# Editing an antibody Fv against an actinomycete ferredoxin

This site on an actinomycete ferredoxin asks a binder to handle several kinds of chemistry in a small space. One loop carries two adjacent carboxylates, a short helix presents an arginine beside a tyrosine and a valine, and a glycine-rich loop offers mostly backbone. An antibody has to bury the nonpolar parts while finding partners for the polar groups it takes out of water.

Target sequence: MSLGIEISEKCSGHGRCYVLEPGLFEPDDEGYAVALRTAVTGEADCASARRAATACPEGAILLTEVG

Starting Fv: VH: EVQLVESGGGLVKPGGSLRLSCAASGFTFSKYWMSWVRQTPEKRLEWVATISPGGDETYFPDSVQGRFTISRDNAKNSLYLQMNSLRAEDTAVYYCARNLRGGLDRVIRSWGQGTTVTVSS VL: DIVMTQTPLSLSVTPGQPASISCKSSQSVVDEYGLNKLNWYLQKPGQSPQLLIYLALVRASGVPDRFSGSGSGTDFTLKISRVEAEDVGVYYCLQNLEYPLTFGGGTKVEIK

The two are predicted to dock like this:
Amino acid sequence: MSLGIEISEKCSGHGRCYVLEPGLFEPDDEGYAVALRTAVTGEADCASARRAATACPEGAILLTEVG
Amino acid sequence: EVQLVESGGGLVKPGGSLRLSCAASGFTFSKYWMSWVRQTPEKRLEWVATISPGGDETYFPDSVQGRFTISRDNAKNSLYLQMNSLRAEDTAVYYCARNLRGGLDRVIRSWGQGTTVTVSS
Amino acid sequence: DIVMTQTPLSLSVTPGQPASISCKSSQSVVDEYGLNKLNWYLQKPGQSPQLLIYLALVRASGVPDRFSGSGSGTDFTLKISRVEAEDVGVYYCLQNLEYPLTFGGGTKVEIK
């Protein structure tokens, strides 16, 4: 239903999440990923968040189910 | 604010040497890959050298390999390019540059204003 | 070495009109993560180059959204949706997949 989104300190700045899912992630000034939202709802946005988390080489995108 | 200030350019005869310096400020210098890029009089850009944050990895194109050395002094926030056996084709504006970090450490992000090297008889 | 070829060599644009610049690489610039290691730079008159786009399509911080990058593999495009006077200068692509890092020859954009 809903997923919380957090970027951990494991982020190495590869850029894959914001290239793949630019509606949910953007780069900071150094190219590290920043989540545009701290939570998403709905099937499409949750699927997008899961794709970005799976694509991250270091597993830096942490998703938490929130009901 | 990221600042990169190059110095040491000048006029030198073929076969001569010059040492370029770059003073860095506004960021934690020791954490970043650094590069030198030159621009010829014809306005072509050519990558010249890259050095790792610790100074233990260096890379050069064949055109300068064996003639140029890149080094850094992290205590002084300074980057250097030693240029030996200079040729006319080394005439260019030389830019100091800071790369991004992590998986983007080959992305040249911030450029200094450049210092001019002229190699002429 | 990966050769980067830019077209056109120069381009005159009426203010407010779009512009499009092509960059082609002699071999794929896609990394092991599927990302295109292709950057775009603008050098305005009298200035040093500035980063516009990295990873083929990501705008650097502070770059206006009228600039966009597209393409993949070996064929890349930089588009300016509405050219302004401050966009005048020389545009360069750069591949950073592998050493030696190599630039395209540049495309001069001017206002007519």
């Amino acid at each position: 239903m809903s997923l919380g989104i957090e970027i951990s300190e494991k982020c190495s700045g590869h850029g894959r999440c914001y290239v793949l899912e630019p509606g949910l992630f953007e780069p900071d000034d150094e190219g590290y990923a920043v989540a545009l939202r701290t939570a998403v709802t709905g099937e499409a946005d949750c699927a997008s968040a899961r794709r970005a988390a799976t694509a991250c080489p270091e597993g830096a995108i942490l998703l938490t189910e929130v009901g | 604010e990221v600042q990169l200030v190059e110095s040491g350019g000048g006029l030198v005869k073929p076969g001569g040497s010059l040492r370029l310096s770059c003073a860095a400020s506004g960021f934690t210098f020791s954490k970043y890959w650094m590069s030198w890029v030159r621009q010829t009089p014809e306005k072509r850009l050519e990558w010249v050298a890259t050095i790792s944050p610790g100074g233990d990895e260096t890379y050069f194109p064949d055109s300068v390999q064996g003639r140029f050395t890149i080094s850094r002094d992290n205590a002084k926030n300074s980057l250097y390019l030693q240029m030996n056996s200079l040729r006319a084709e080394d005439t260019a504006v030389y830019y100091c540059a800071r790369n991004l970090r992590g998986g983007l450490d080959r992305v040249i992000r911030s450029w200094g204003q450049g210092t001019t090297v002229t190699v002429s008889s | 070495d990966i050769v980067m070829t830019q077209t056109p060599l120069s381009l005159s644009v009426t203010p407010g009109q779009p512009a499009s610049i092509s960059c082609k690489s002699s071999q794929s610039v896609v990394d092991e993560y599927g990302l295109n290691k292709l950057n775009w730079y603008l050098q305005k008159p009298g200035q040093s180059p500035q980063l516009l786009i990295y990873l083929a399509l990501v705008r650097a911080s502070g770059v206006p959204d009228r600039f966009s990058g597209s393409g993949s593999g070996t064929d890349f495009t930089l588009k300016i949706s509405r050219v302004e006077a401050e966009d005048v200068g020389v545009y360069y692509c750069l591949q950073n997949l592998e050493y030696p890092l190599t630039f395209g020859g540049g495309t001069k954009v001017e206002i007519k």

All structures and binding effects here are computed by a model, and none is measured. Antibody residues are marked HC or LC for the heavy or light chain, and unmarked residues belong to the target. Numbering runs sequentially along each chain. Each mutant is compared with the parent sequence, the best design up to that point.

At the start, HC Tyr32, HC Arg98 and HC Leu100 gather around Glu30, while the tip of CDR-H3 reaches Ser12 and Gly13. The light chain covers the helix bearing Arg16, Tyr18 and Val19, and extends to His14, Pro27, Asp29 and Pro57.

## HC Arg101→Leu + LC Leu35→Gln

With HC Arg101→Leu + LC Leu35→Gln, predicted binding is reduced. In the parent, HC Arg101 in CDR-H3 rests against Tyr32, and LC Leu35 in CDR-L1 lies on Arg16 and Val19. The mutant has no reliable pose, so we cannot tell whether the lost charge or the new amide matters more. The parent stays.

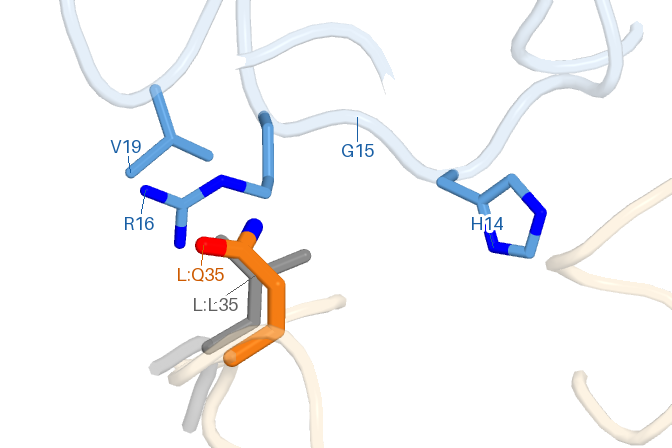
LC Leu35→Gln near Arg16 and Val19, with the old side chain gray, the new one orange and target residues blue. Each close-up shows one of several predicted models, with close polar atoms joined by dashes; some don't hold up in repeat predictions, and the text doesn't count them.

## LC Leu55→Phe + LC Val58→Ser

The pair LC Leu55→Phe + LC Val58→Ser is computed to be strongly unfavorable. These CDR-L2 residues make nonpolar contacts, LC Leu55 with Gly15 and Val19, and LC Val58 with Tyr18 and Pro27. A ring may crowd the helix, and serine offers little to cover a proline, but the model cannot place the mutant well enough to check either idea. Both edits are dropped.

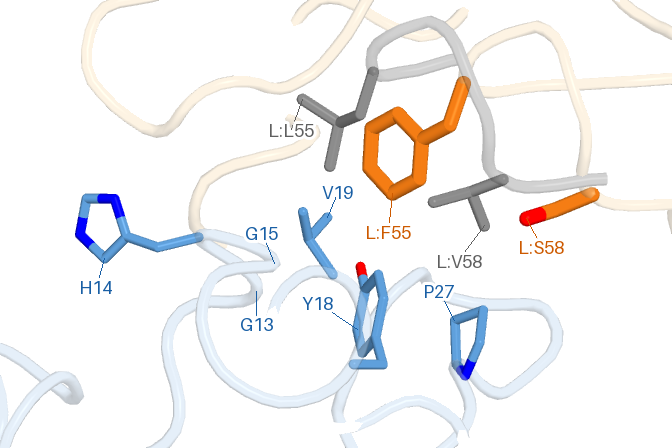
LC Leu55→Phe + LC Val58→Ser with Gly15, Tyr18, Val19 and Pro27.

## HC Leu100→His + LC Tyr54→Trp

The mutant HC Leu100→His + LC Tyr54→Trp is less likely to bind, by the model. It puts a polar ring where CDR-H3 leans on Glu30 and enlarges the framework aromatic that meets Tyr18. The resulting pose is too uncertain to explain the loss, and the parent stands.

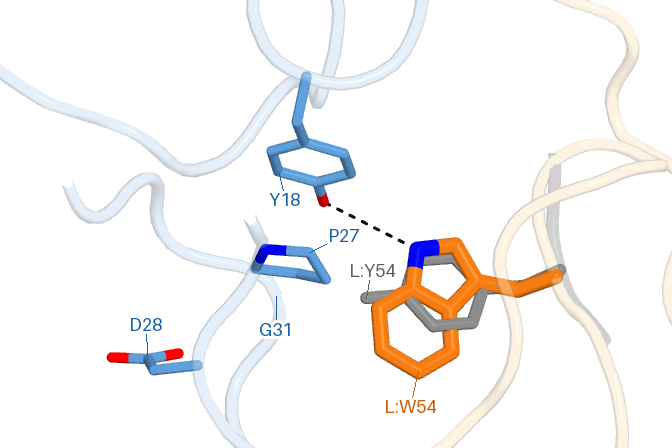
LC Tyr54→Trp beside Tyr18, Pro27 and Gly31.

## HC Leu100→Phe + HC Gly103→Ser

After HC Leu100→Phe + HC Gly103→Ser, predicted binding is essentially unchanged. HC Phe100 lies against Glu30 as the leucine does. HC Ser103 keeps the glycine's backbone hydrogen bond to Ser12, adds hydrogen bonds to Ser12 and His14, and packs against the histidine. The extra contacts bring no net gain, perhaps because burying a hydroxyl has its own cost, and neither edit is taken up here.

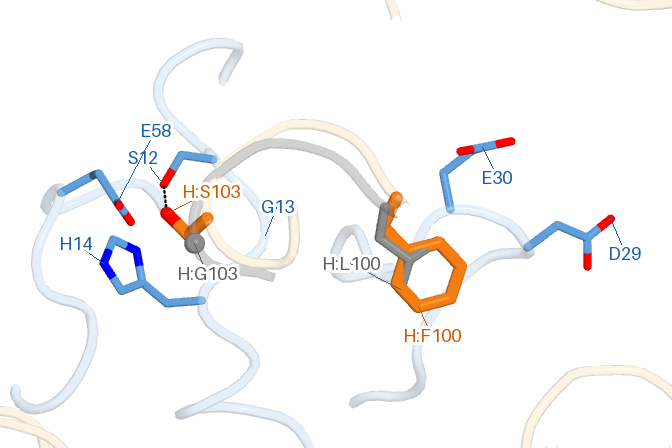
HC Leu100→Phe + HC Gly103→Ser with Ser12, His14 and Glu30.

## HC Leu100→Lys + LC Leu35→Phe

Making HC Leu100→Lys + LC Leu35→Phe is expected to reduce affinity sharply. One leucine gives way to a cation beside Glu30, the other to a rigid ring beside Arg16 and Val19. Both look reasonable on paper, yet no dependable complex emerges, so the cause is open. The parent keeps both leucines.

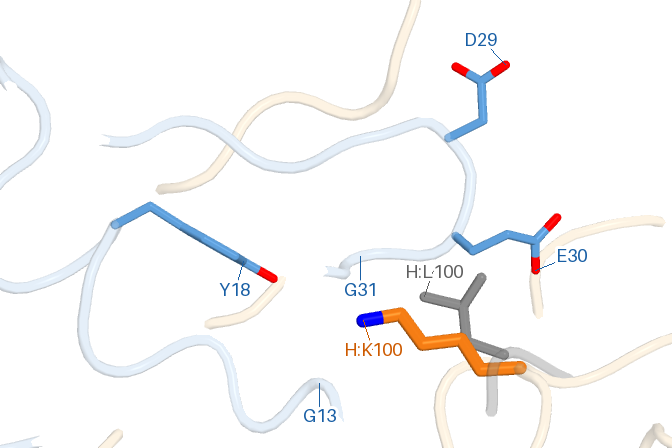
HC Leu100→Lys laid onto the parent's pose, near Asp29, Glu30 and Gly31.

## HC Gly103→Ser + LC Gly34→Asp

With HC Gly103→Ser + LC Gly34→Asp, the modelled interaction gets stronger. The serine again supplements its backbone bond with hydrogen bonds to Ser12 and His14. CDR-L1 position 34 makes no steady contact as either glycine or aspartate, though a carboxylate near Arg16 could help electrostatically. Neither edit is tested alone, so the credit is shared, and both enter the parent sequence.

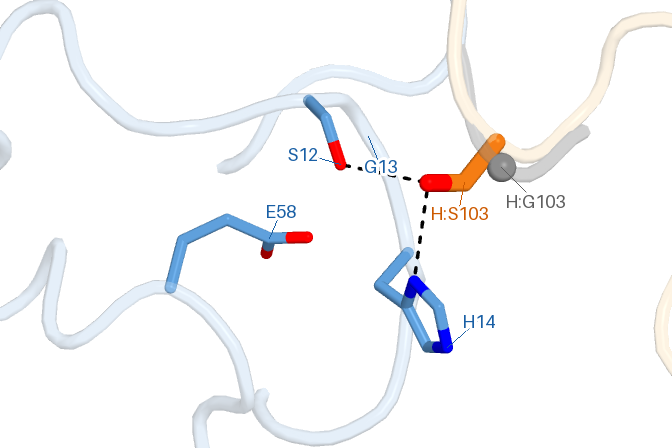
HC Gly103→Ser beside Ser12, Gly13 and His14.

## HC Leu100→Tyr + HC Arg101→Lys + LC Leu57→Val

The combination HC Leu100→Tyr + HC Arg101→Lys + LC Leu57→Val is computed to be favorable. Locally, little changes: HC Tyr100 still packs against Glu30, HC Lys101 only grazes the target, like the arginine in this parent, and LC Val57 in CDR-L2 keeps the Val19 contact.

The larger change is next door. HC Arg109 replaces HC Arg98 as the salt-bridge partner of Glu30 and also hydrogen-bonds to the Asp29 backbone. Holding the acidic loop at two points may outweigh the packing lost between HC Leu104 and Gly13 and between LC Ser61 and Asp29. All three edits are carried forward.

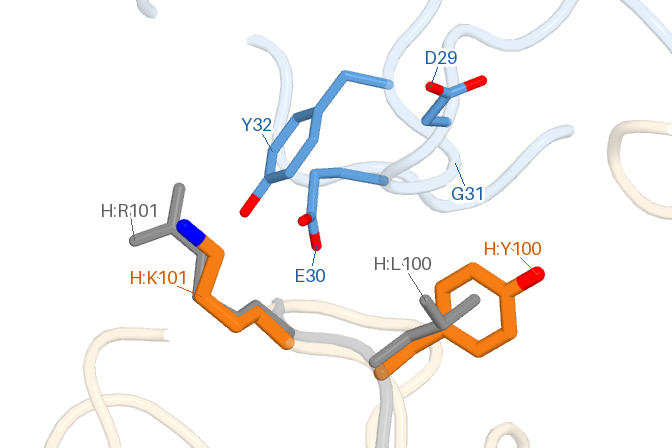
HC Leu100→Tyr + HC Arg101→Lys with Asp29, Glu30 and Tyr32.

## LC Asp34→Asn + LC Tyr54→Gln

For LC Asp34→Asn + LC Tyr54→Gln, predicted binding is greatly reduced. The first edit neutralizes a carboxylate that now brushes Arg16, and the second removes the ring that meets Tyr18. Either loss could matter, but the model settles on no clear arrangement, and the parent is retained.

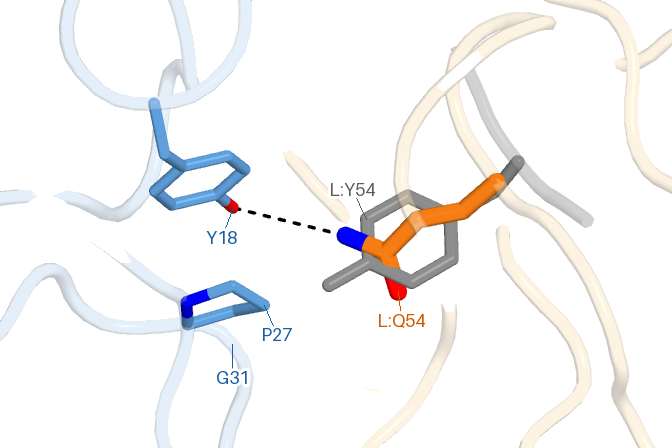
LC Tyr54→Gln near Tyr18 and Pro27.

## LC Leu35→Trp + LC Tyr54→Ser

The mutant LC Leu35→Trp + LC Tyr54→Ser is far less likely to bind, by the model. It adds bulk against Arg16 and Val19 while stripping it from beside Tyr18. Crowding in one place and a gap in the other would be a plausible reading, though there is no trustworthy pose to confirm it. Neither edit is kept.

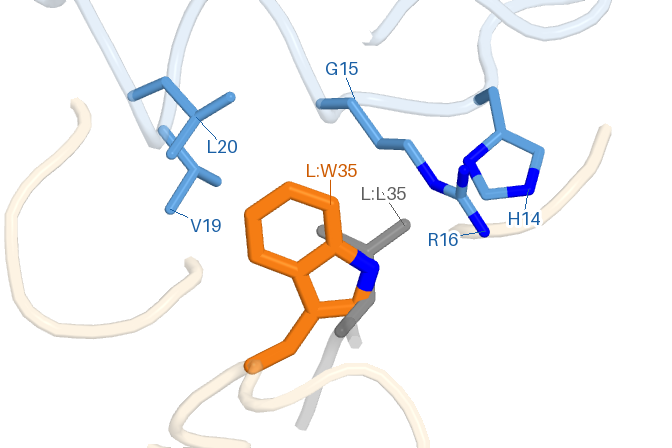
LC Leu35→Trp beside Gly15, Arg16 and Val19.

## HC Tyr100→Arg + LC Asp34→Gly

With HC Tyr100→Arg + LC Asp34→Gly, the modelled interaction gets much weaker. The new arginine forms no salt bridge and lies against Gly31 instead of Glu30, while the glycine loses the light touch on Arg16. HC Tyr32 stops packing on Glu30, HC Arg109 releases the Asp29 backbone, and HC Leu104 shifts from Gly31 to His14. LC Ser61 regains its packing on Asp29, but overall the acidic loop seems less well held. The parent stays.

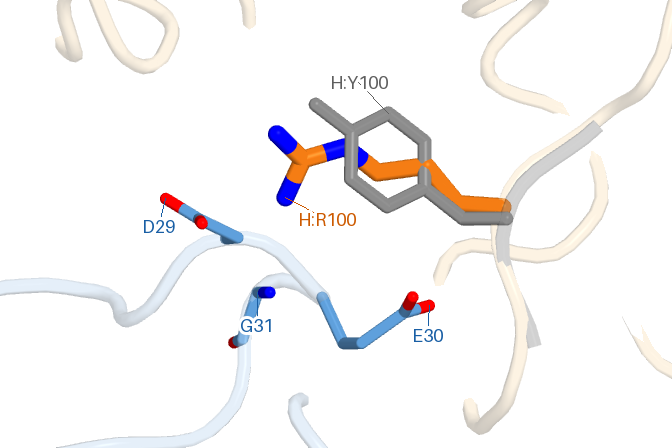
HC Tyr100→Arg with Asp29, Glu30 and Gly31.

## LC Tyr33→Asn + LC Leu35→Asp

Introducing LC Tyr33→Asn + LC Leu35→Asp is computed to be highly unfavorable. In the parent, LC Tyr33 packs against His14 and Pro57 and hydrogen-bonds to Arg16 through backbone. Asparagine cannot supply that broad surface, and aspartate brings a charge to where leucine meets Val19. The mutant's placement is unresolved, so these remain inferences, and both edits are discarded.

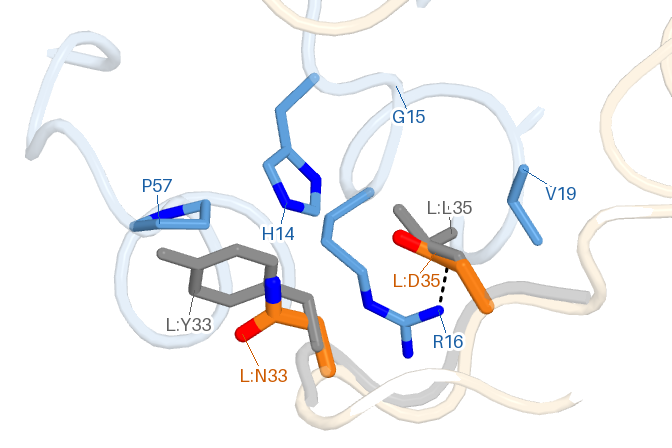
LC Tyr33→Asn + LC Leu35→Asp with His14, Arg16, Val19 and Pro57.

## HC Tyr32→Arg + LC Leu35→Ser

The pair HC Tyr32→Arg + LC Leu35→Ser is expected to enhance affinity. In CDR-H1, a hydrogen bond and packing against Glu30 become a salt bridge, and HC Lys101 also settles against that glutamate. LC Ser35 gives up the leucine's packing and only skims His14 and Arg16, but its neighbor LC Asp34 gains a backbone hydrogen bond to Arg16. The smaller side chain may let CDR-L1 approach more closely. The two effects cannot be separated, and both edits join the parent.

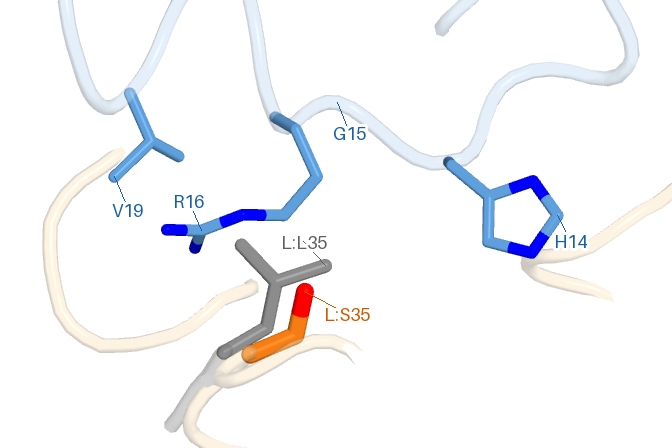
LC Leu35→Ser near His14, Arg16 and Val19.

## HC Lys31→Asp + HC Gly102→Ala

With HC Lys31→Asp + HC Gly102→Ala, predicted binding is improved. The alanine methyl turns a glancing approach to Ser12 and Tyr32 into real packing, although HC Lys101 loses its packing on Glu30. CDR-H1 position 31 has no steady contact before or after. Filling a small gap is the visible explanation, but an indirect effect of the charge reversal cannot be excluded. Both edits are carried forward.

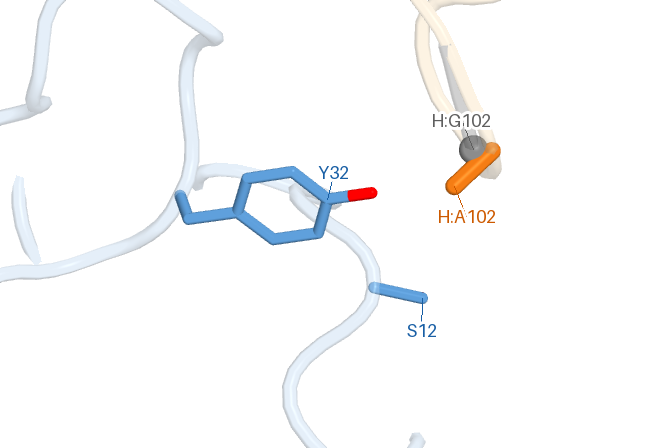
HC Gly102→Ala beside Ser12 and Tyr32.

## HC Arg109→Glu + LC Tyr33→Phe + LC Ser35→Thr

The set HC Arg109→Glu + LC Tyr33→Phe + LC Ser35→Thr is expected to reduce affinity severely. Both light-chain replacements preserve their predecessors' contacts. HC Glu109, however, loses the Glu30 salt bridge and the bond to the Asp29 backbone, and brings negative charge toward an acidic loop. That makes it the likeliest cause, and the parent stands.

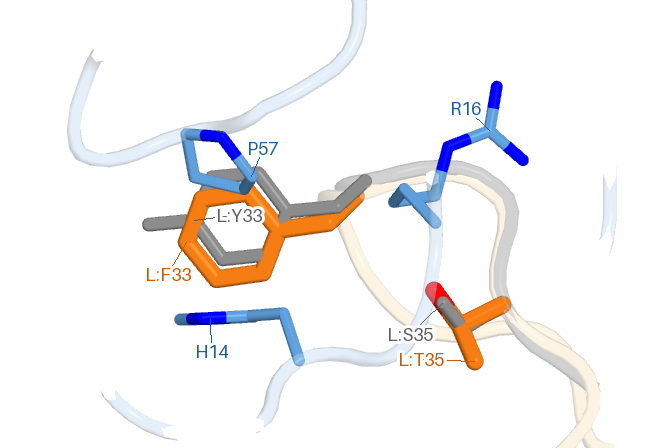
LC Tyr33→Phe + LC Ser35→Thr with His14, Arg16 and Pro57.

## HC Tyr100→Trp + HC Arg109→Asn

Under HC Tyr100→Trp + HC Arg109→Asn, the modelled interaction gets far weaker. Tryptophan maintains the packing on Glu30, but asparagine makes neither of the arginine's bonds. New packing by LC Tyr54 on Tyr18 and Pro27, and by LC Leu55 on Tyr18, does not compensate. Since this replacement at HC 109 is neutral, losing the arginine may be costly even without repulsion. The parent is unchanged.

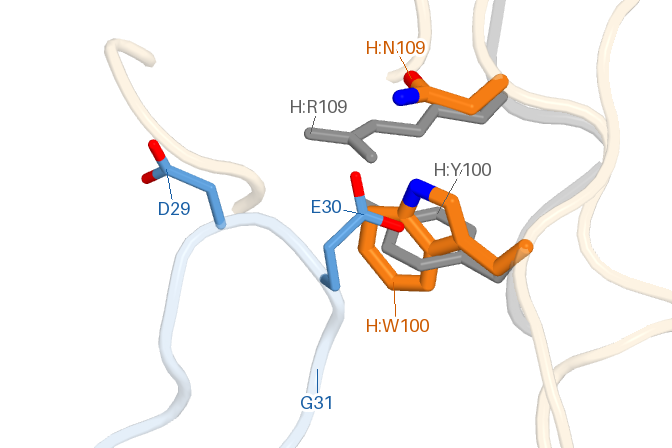
HC Tyr100→Trp + HC Arg109→Asn near Asp29, Glu30 and Gly31.

## LC Ser35→Asp + LC Leu55→Glu

The mutant LC Ser35→Asp + LC Leu55→Glu is much less likely to bind, by the model. LC Asp35 does form a salt bridge with Arg16, LC Tyr54 hydrogen-bonds to Tyr18, and LC Ser61 packs on Asp29. But LC Glu55 abandons Val19 and merely brushes His14, and HC Arg109 loses both its bonds to the acidic loop. The new ion pair apparently cannot pay for these losses, and the edits are dropped.

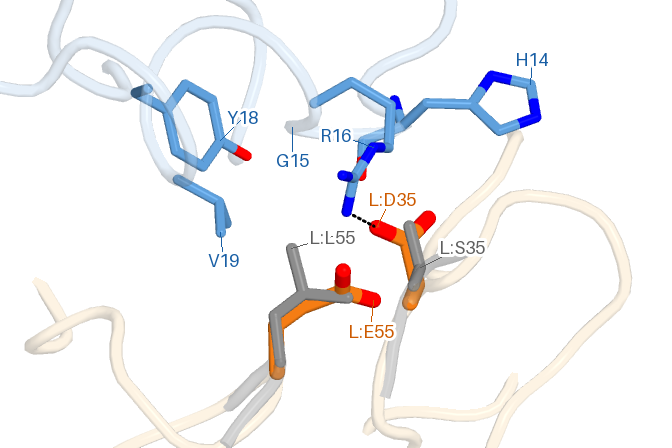
LC Ser35→Asp + LC Leu55→Glu with His14, Arg16 and Val19.

## The resulting design and what the target wants

The best design is the parent sequence formed by adding HC Lys31→Asp + HC Gly102→Ala. Its predicted binding is far better than the starting Fv's, and its interface is modelled with confidence.

Final Fv: VH: EVQLVESGGGLVKPGGSLRLSCAASGFTFSDRWMSWVRQTPEKRLEWVATISPGGDETYFPDSVQGRFTISRDNAKNSLYLQMNSLRAEDTAVYYCARNYKASLDRVIRSWGQGTTVTVSS VL: DIVMTQTPLSLSVTPGQPASISCKSSQSVVDEYDSNKLNWYLQKPGQSPQLLIYLAVVRASGVPDRFSGSGSGTDFTLKISRVEAEDVGVYYCLQNLEYPLTFGGGTKVEIK

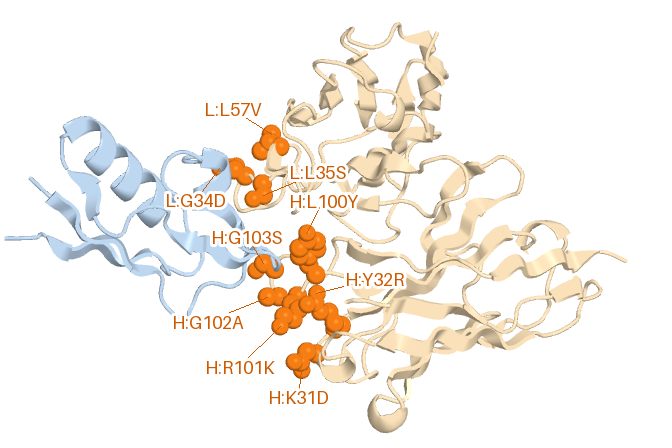
The whole final complex, with the target pale blue, the binder pale orange and side chains that differ from the start as orange spheres.

At the acidic loop, the predictions favor arginines at HC 32 and HC 109, both paired with Glu30 and the latter also holding the Asp29 backbone. HC Tyr100 packs against Glu30, and LC Ser61 hydrogen-bonds to Asp29. Around Ser12 and His14 they favor small side chains, a methyl at HC 102 and a hydroxyl at HC 103, with HC Leu104 covering Gly13 and Gly31.

On the light chain, the favored pattern is an aromatic at LC 33 against His14 and Pro57, aspartate at LC 34 near Arg16, and serine at LC 35. Aliphatic side chains at LC 55, LC 57 and LC 58 cover Val19, Tyr18 and Pro27.

The predictions argue against removing HC Arg109, placing a cation at HC 100, putting a large ring or an acid at LC 35, and replacing LC Tyr54 or LC Leu55. Because every edit comes with others, these are recurring patterns and not isolated effects. Across them, a complementary charge appears to help only where the surrounding packing and hydrogen bonds survive.